Fitting an antibody to an oily patch with an acidic rim

A small hydrophobic patch ringed by carboxylates asks two things of a binder. Nonpolar side chains have to cover the middle closely, while the charges around it need partners or continued access to water. The target here, an acyl carrier protein from Bacteroidota, offers such a site, and the binder is an antibody Fv.

Target: MEDKFLSLFREQFMETDIAAINHNTEFRTIGEWSSLLALCVIAMVDENYGVKLSDVDMKSCTRVADIYSIVSSRS

Starting design: VH: DVQLQESGPGLVKPSQSLSLTCTVTGYSITRRDLLNWIRQFPGNELEWMGYIIGERVTGYNPSLKSRISITRDTSKNQFFLQLNPVTTEDTATYYCARTDIRYSSFDYWGQGTLVTVSA VL: DIKMTQSPSLMSASPGEKVTMTCSASSSNEYMYWYQQKPRSSPKPWIYLTSNLASGVPARFSGSGSGTSYSLTISSMEAEDAATYYCQQFGFEIVTFGAGTKLEIK

Predicted structure:
């Protein structure tokens, strides 16, 4: 479950070496990260987990694992 | 090649609903496609109306949020604008456009469709 | 939210002249986007991420700026450059366009 989330999260990046992205990565430090990429993550979560992440939810997260914690608690 | 094309009625009466379709050709719409409606008023001012990304994640211009709905139909490779109710101040050329997520630019635009709101 | 002031609203230049137009935002964003529009056509991406030229844009164009002040420059005006140029920025929940600079050839 957590490994599936990491794989889906990595898929949102097109220019980043995804091997460098793991559960403890502070995603805003990734150079490709943007508010638009955050929308891609929100859309991916809706499609794969049926969870609607808000702006507030995303702002509460620092690491990839933080996003999954919210997603798993609501799915 | 990627193309976007708007279609719908060119004349709508005040207090009624405006419905437009954007048909995308040249590729299949994906989760990564941030799809927009933008309008241009007779004085040439551009106004971003809203987007859809994924199946149902939307964001709307606050000035329109009570009146606007953007949806998509992946099986038809289309997305839609509904604006209800309209007034004469909604007369504009309506464009659909794609945002390039990596570079944040509107990289593909439709040709535009003029919608006149008149009694 | 972002309020954009684009200046001048109208300008003219002779062939070969250097042209500079500006876009000021009321809040700081890292990137500015520019579009060229000719009559009866949709806007075309012109400059992205402040300084990168879109595909097919002539090398005489450049973009620069940071913070709240950005510019589009044409090093040597050509007749085909006559158009209206719009600046644009993304905010988290809103996209905002400048009012445009109409550039005419003398």

All structures and binding outcomes here are computational predictions, and none has been measured in an experiment. H: and L: mark the antibody's heavy and light chains, each numbered sequentially, and residues without a prefix belong to the target. Each variant is made from the baseline, the best design so far, and compared with it.

At the start, H:L34, H:Y51, H:I53, H:V57 and H:I101 cover a helical face formed by L36, L39, C40 and A43. Around it, H:R31, H:R56 and H:R102 form salt bridges with E47, D46 and E15, respectively.

The first variant combines R to V at position H:31, L to W at H:34 and R to N at H:56, and it ranks far worse. It gives no reliable pose, so its contacts are unknown. Removing the arginines that pair with E47 and D46 while putting a bulky indole beside L36 offers several possible causes.

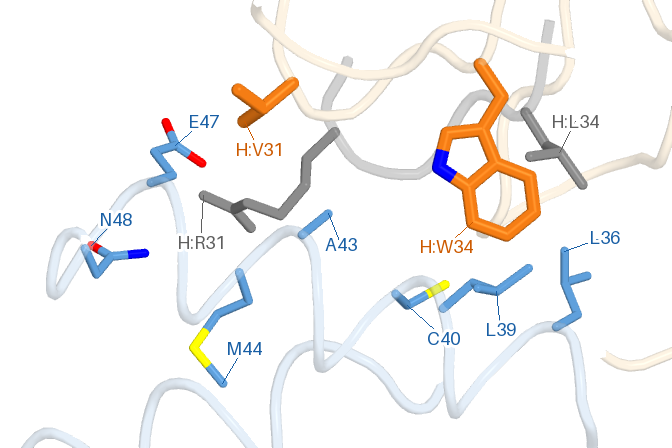
R to V at H:31 and L to W at H:34 near L36 and E47, with old side chains gray, new ones orange and target residues blue. Each close-up shows one of several predicted models, with close polar atoms joined by dashes; the text goes by what most predictions agree on, which may be fewer bonds.

Three aromatics, R to Y at position H:31, I to F at H:53 and I to Y at H:101, are predicted to be deleterious. The model cannot place this variant with confidence. Both isoleucines lie against the helix around C40, where rings may be too large, and the bridge to E47 is also given up.

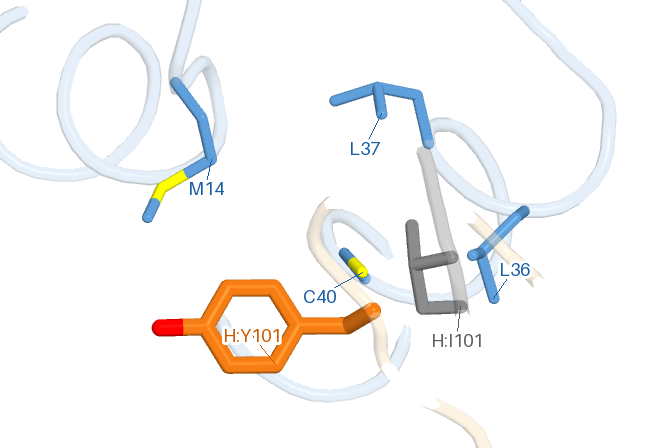
I to Y at H:101, with M14, L36, L37 and C40.

With L to A at position H:34 and Y to F at H:51, predicted affinity is much lower, and the pose is uncertain. Alanine probably cannot reach L36 as leucine does, while phenylalanine keeps the ring that meets L39 but lacks its hydroxyl. Either loss could matter.

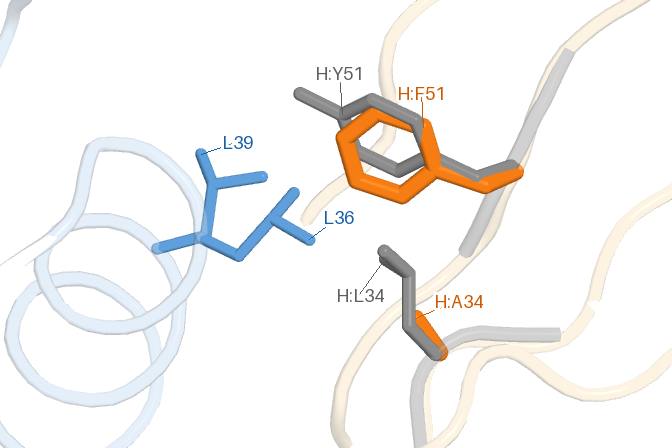
L to A at H:34 and Y to F at H:51, laid onto the baseline pose beside L36 and L39.

R to N at position H:32, together with R to K at H:56, is disfavored by the calculation. H:R32 hydrogen-bonds to the Q12 backbone and rests on M14, whereas asparagine only grazes Q12. Lysine keeps the charge at H:56 but hardly reaches D46, which suggests that arginine's length and forked tip count.

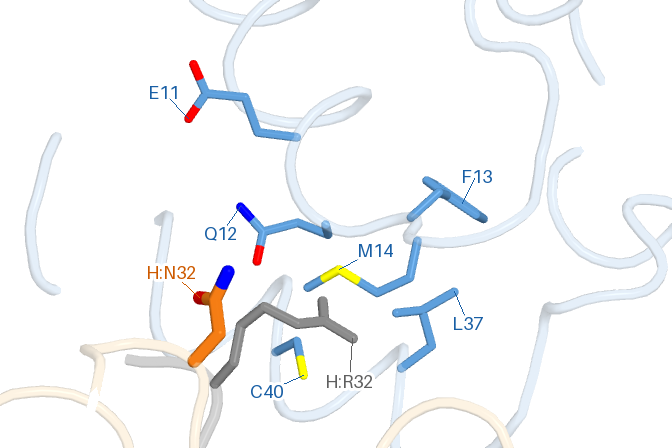
R to N at H:32, near Q12 and M14.

Next come L to D at position H:34, Y to L at H:103 and F to D at L:92, predicted to be strongly deleterious. No dependable pose emerges. H:Y103 only skims E15, so suspicion falls more on the aspartates: one replaces a partner of oily L36, and the other could repel D55.

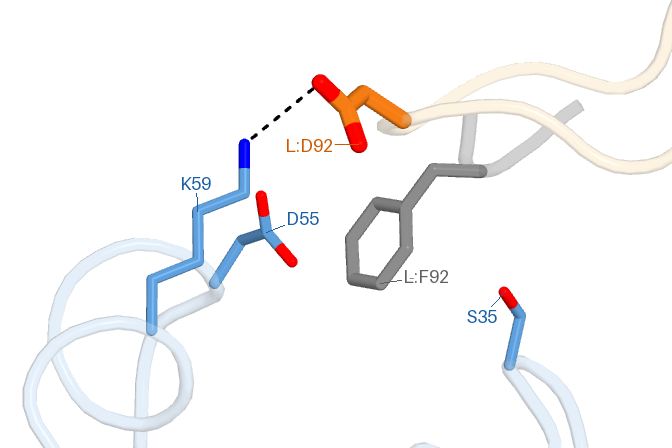
F to D at L:92, with S35, D55 and K59.

A variant carrying L to I at position H:34, Y to S at H:51 and Y to F at H:103 ranks worse. The pose shifts. H:I34 meets C40 instead of L36, H:S51 scarcely touches L39, and H:I101 loses L36, while H:F103 stays marginal at E15. New contacts, including a salt bridge from H:K65 to D55, apparently cannot make up for the looser central packing.

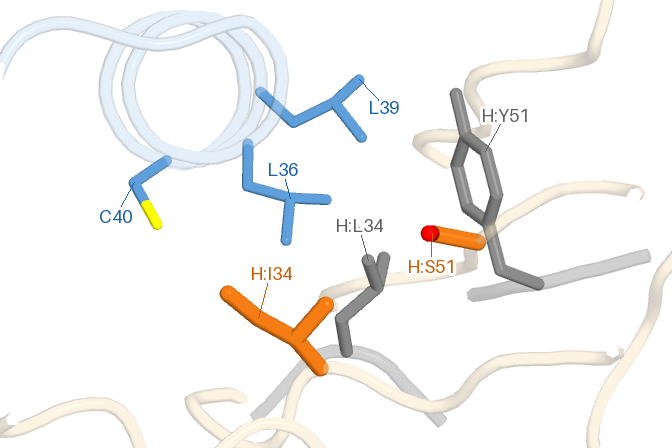
L to I at H:34 and Y to S at H:51, beside L36, L39 and C40.

Pairing I to V at position H:53 with V to I at H:57 is predicted to be neutral. The shorter H:V53 keeps A43 but lets go of L39 and C40, while the longer H:I57 adds I42 to its contacts with A43 and D46. The loss and gain may cancel.

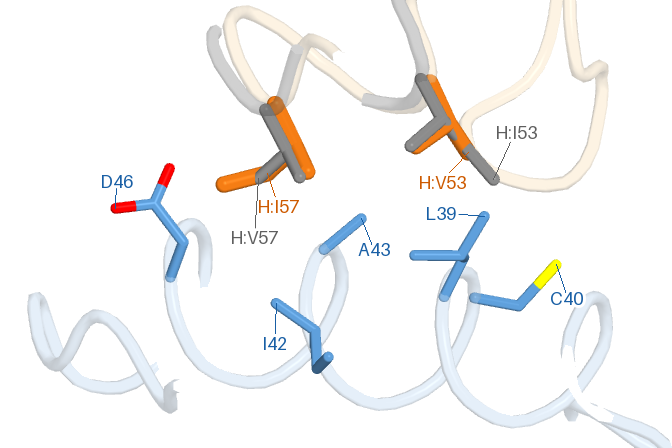
I to V at H:53 and V to I at H:57, along L39, C40, I42, A43 and D46.

Predicted affinity is also about unchanged by R to L at position H:31, E to Q at H:55 and S to T at H:104. H:L31 still lies against E47, without a salt bridge. H:Q55 remains barely in touch with E47, and H:T104 now packs against L36. That bridge therefore looks dispensable, at least in this combination.

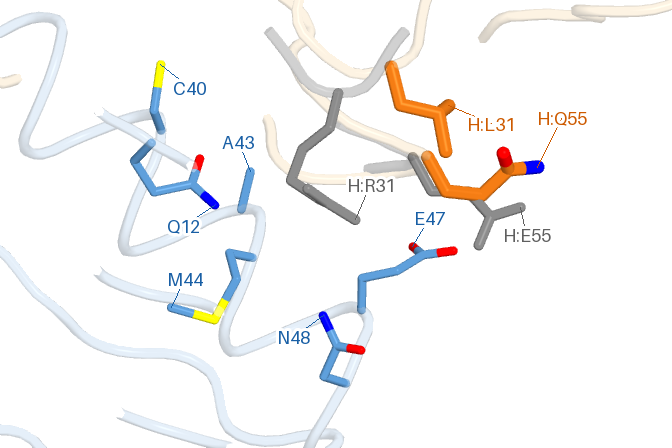
R to L at H:31 and E to Q at H:55, around E47.

The calculation disfavors R to Y at position H:31 with Y to G at H:51 and I to V at H:53, and it settles on no clear pose. Valine at H:53 and loss of the E47 bridge have each appeared in a neutral variant. That points tentatively to the missing ring over L39, or to tyrosine fitting poorly at H:31.

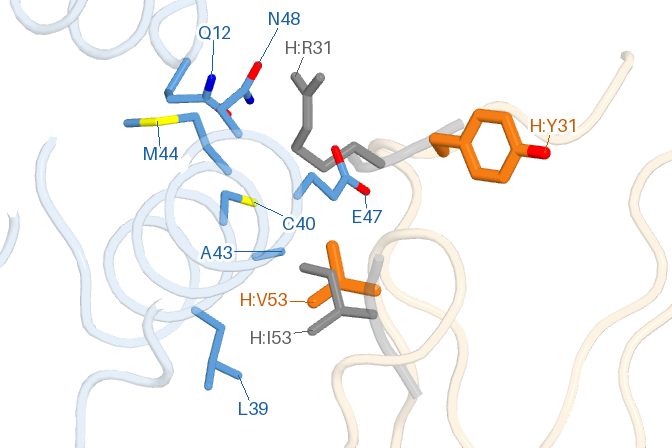
R to Y at H:31 and I to V at H:53, with L39, C40, A43 and E47.

R to K at position H:32, I to N at H:53 and I to L at H:101 together rank far worse, without a trustworthy pose. A polar amide in place of the isoleucine covering L39, C40 and A43 is a plausible culprit, though the other mutations could disturb contacts with Q12 and L36.

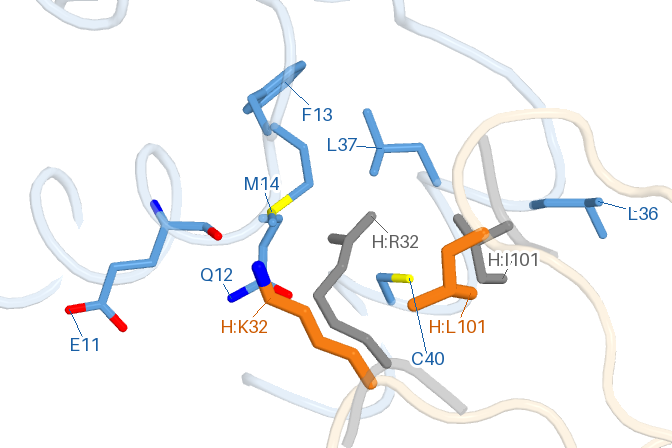
R to K at H:32 and I to L at H:101, laid onto the baseline pose near Q12, M14, L36 and C40.

The combination of Y to P at position H:103 and F to L at L:92 is predicted to be beneficial and becomes the baseline. Where L:F92 packs only against D55, leucine also reaches S35, A38 and L39, and neighboring L:E93 now packs against D55. The branched side chain seems to fit this edge of the patch better than a flat ring. H:P103 has no lasting contact, though it could help by stiffening its loop.

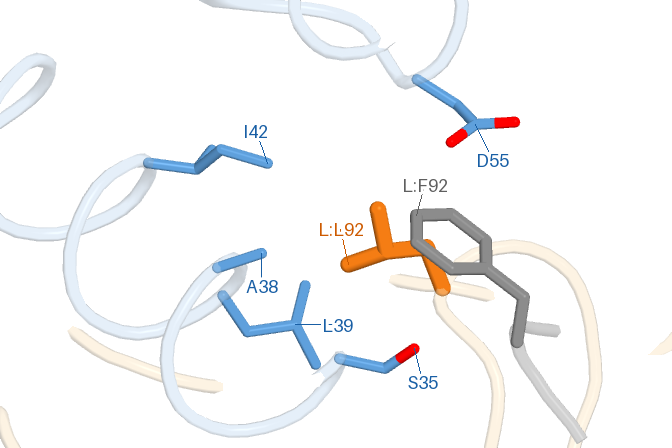
F to L at L:92, among S35, A38, L39 and D55.

For Y to E at position L:31 with F to M at L:90, predicted affinity is higher, and both mutations are kept. L:Y31 merely brushes G31, W33 and S34. Glutamate packs against S34 and S35 and hydrogen-bonds to both the backbone and side chain of S35, taking over bonds from L:E30. Exposed backbone amides near the start of a helix generally suit a carboxylate. L:M90 keeps L36 but gives up the ring's contacts with S35 and L39, so its contribution is unclear.

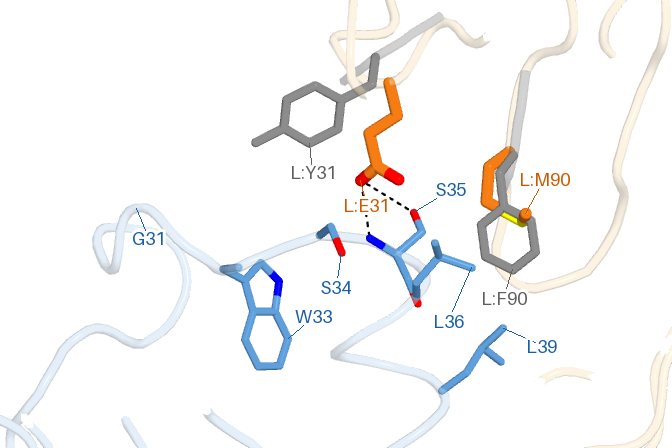
Y to E at L:31 and F to M at L:90, beside S34, S35, L36 and L39.

Changing T to S at position H:99, D to S at H:100 and I to P at H:101 is favored by the calculation, and all three are carried forward. The contacts do not explain this: both serines only graze L36, and proline retains just L37 of isoleucine's L36, L37 and C40. A stiffer loop, or less negative charge near an acidic target, might be responsible.

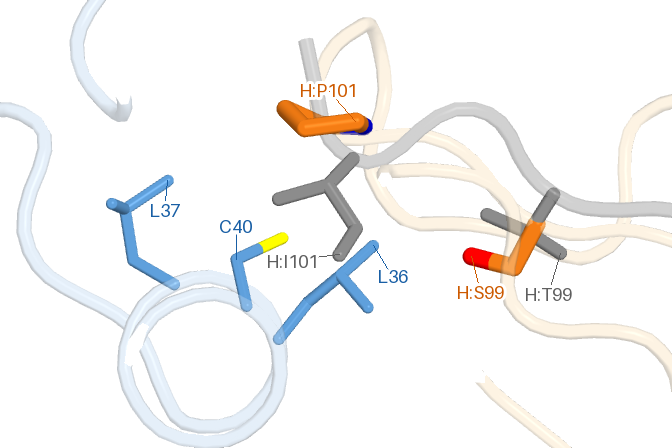
I to P at H:101 and T to S at H:99, near L36, L37 and C40.

R to G at position H:102, F to L at H:106 and D to E at H:107 rank better and join the baseline. Glycine gives up the E15 salt bridge and most of the contact with M14, while H:106 and H:107 make no persistent contact before or after. However, H:P103 now rests on E15 and L:M90 reaches S35. Glycine between two prolines may let the loop settle differently.

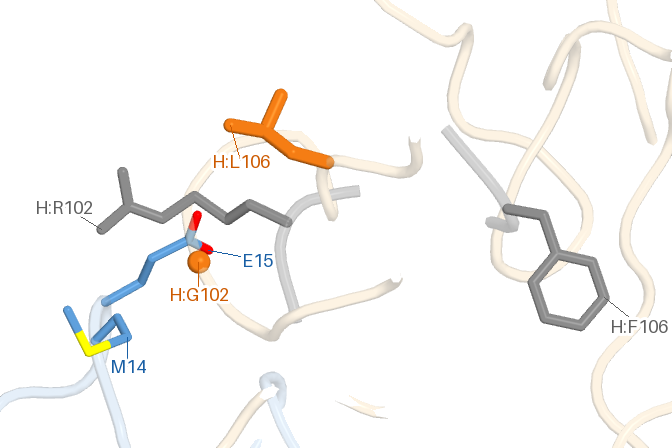
R to G at H:102 and F to L at H:106, with M14 and E15.

E to G at position L:30 and A to V at L:54 are predicted to be neutral and are not kept. Neither position holds a steady target contact in either design, consistent with L:E31 having taken over at S35.

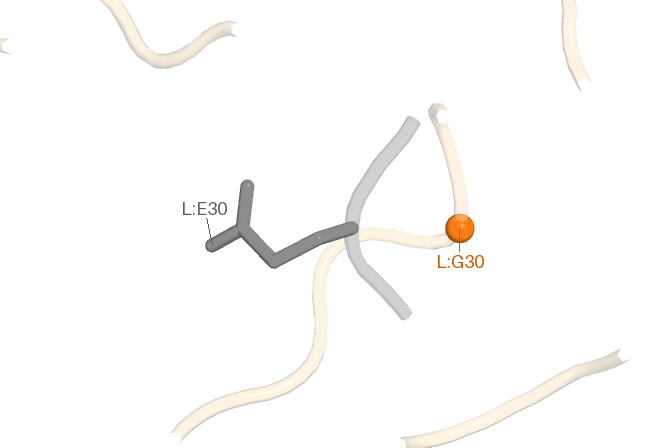
E to G at L:30, with no target residue close enough to draw.

With R to H at position H:56 and S to G at H:100, predicted affinity is lower. Arginine bridges to D46 despite the like charge of nearby K52, whereas the shorter, mostly uncharged histidine hardly touches either. H:G100 grazes L36 as serine does, but H:P101 loses the L37 and C40 contacts it has in this baseline. Both the lost bridge and a looser loop could contribute.

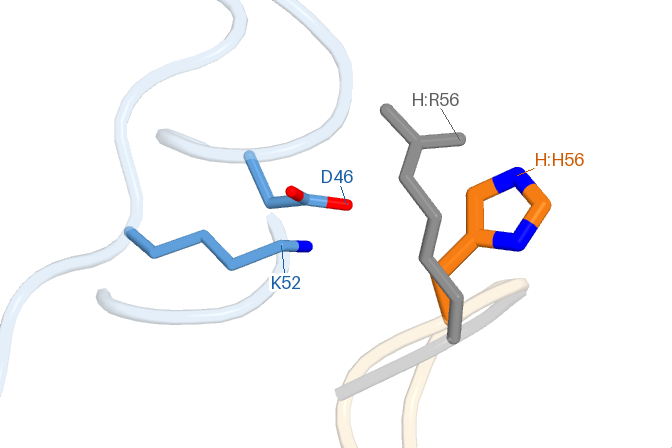
R to H at H:56, with D46 and K52.

The best design is thus the one that adds H:G102, H:L106 and H:E107 to the earlier retained mutations. It ranks far better than the start, with a confidently modelled interface.

Final design: VH: DVQLQESGPGLVKPSQSLSLTCTVTGYSITRRDLLNWIRQFPGNELEWMGYIIGERVTGYNPSLKSRISITRDTSKNQFFLQLNPVTTEDTATYYCARSSPGPSSLEYWGQGTLVTVSA VL: DIKMTQSPSLMSASPGEKVTMTCSASSSNEEMYWYQQKPRSSPKPWIYLTSNLASGVPARFSGSGSGTSYSLTISSMEAEDAATYYCQQMGLEIVTFGAGTKLEIK

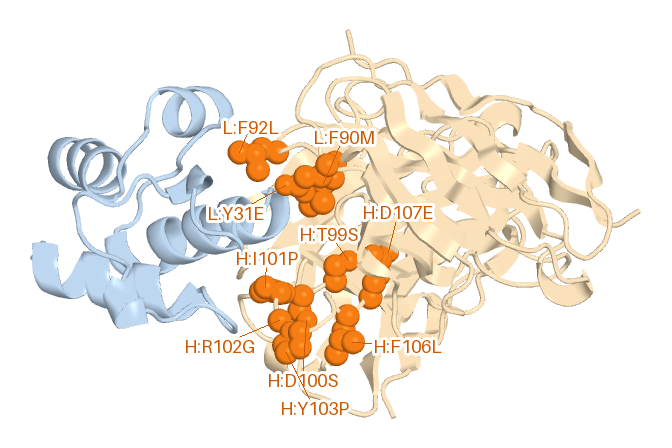
The final complex, with the target pale blue, the binder pale orange and side chains that differ from the start as orange spheres.

Because the mutations come in groups, the lessons for single positions are inferences. The predictions favor close nonpolar cover over L36, L39, C40 and A43: leucine at H:34, tyrosine at H:51 and branched aliphatic residues at H:53 and H:57. They favor extending that cover with leucine at L:92, methionine at L:90 and a compact proline-glycine-proline stretch from H:101 to H:103.

At the rim, the calculation favors glutamate at L:31 for S35, arginine at H:56 for D46, and arginine at H:32, which ends up bonded to the E11 backbone. The salt bridges to E15 and E47 appear negotiable. The changes to avoid, by these predictions, are replacing H:L34 or H:Y51, crowding the center with new rings, putting polar or acidic groups against the oily face, and shortening the arginines at H:32 and H:56.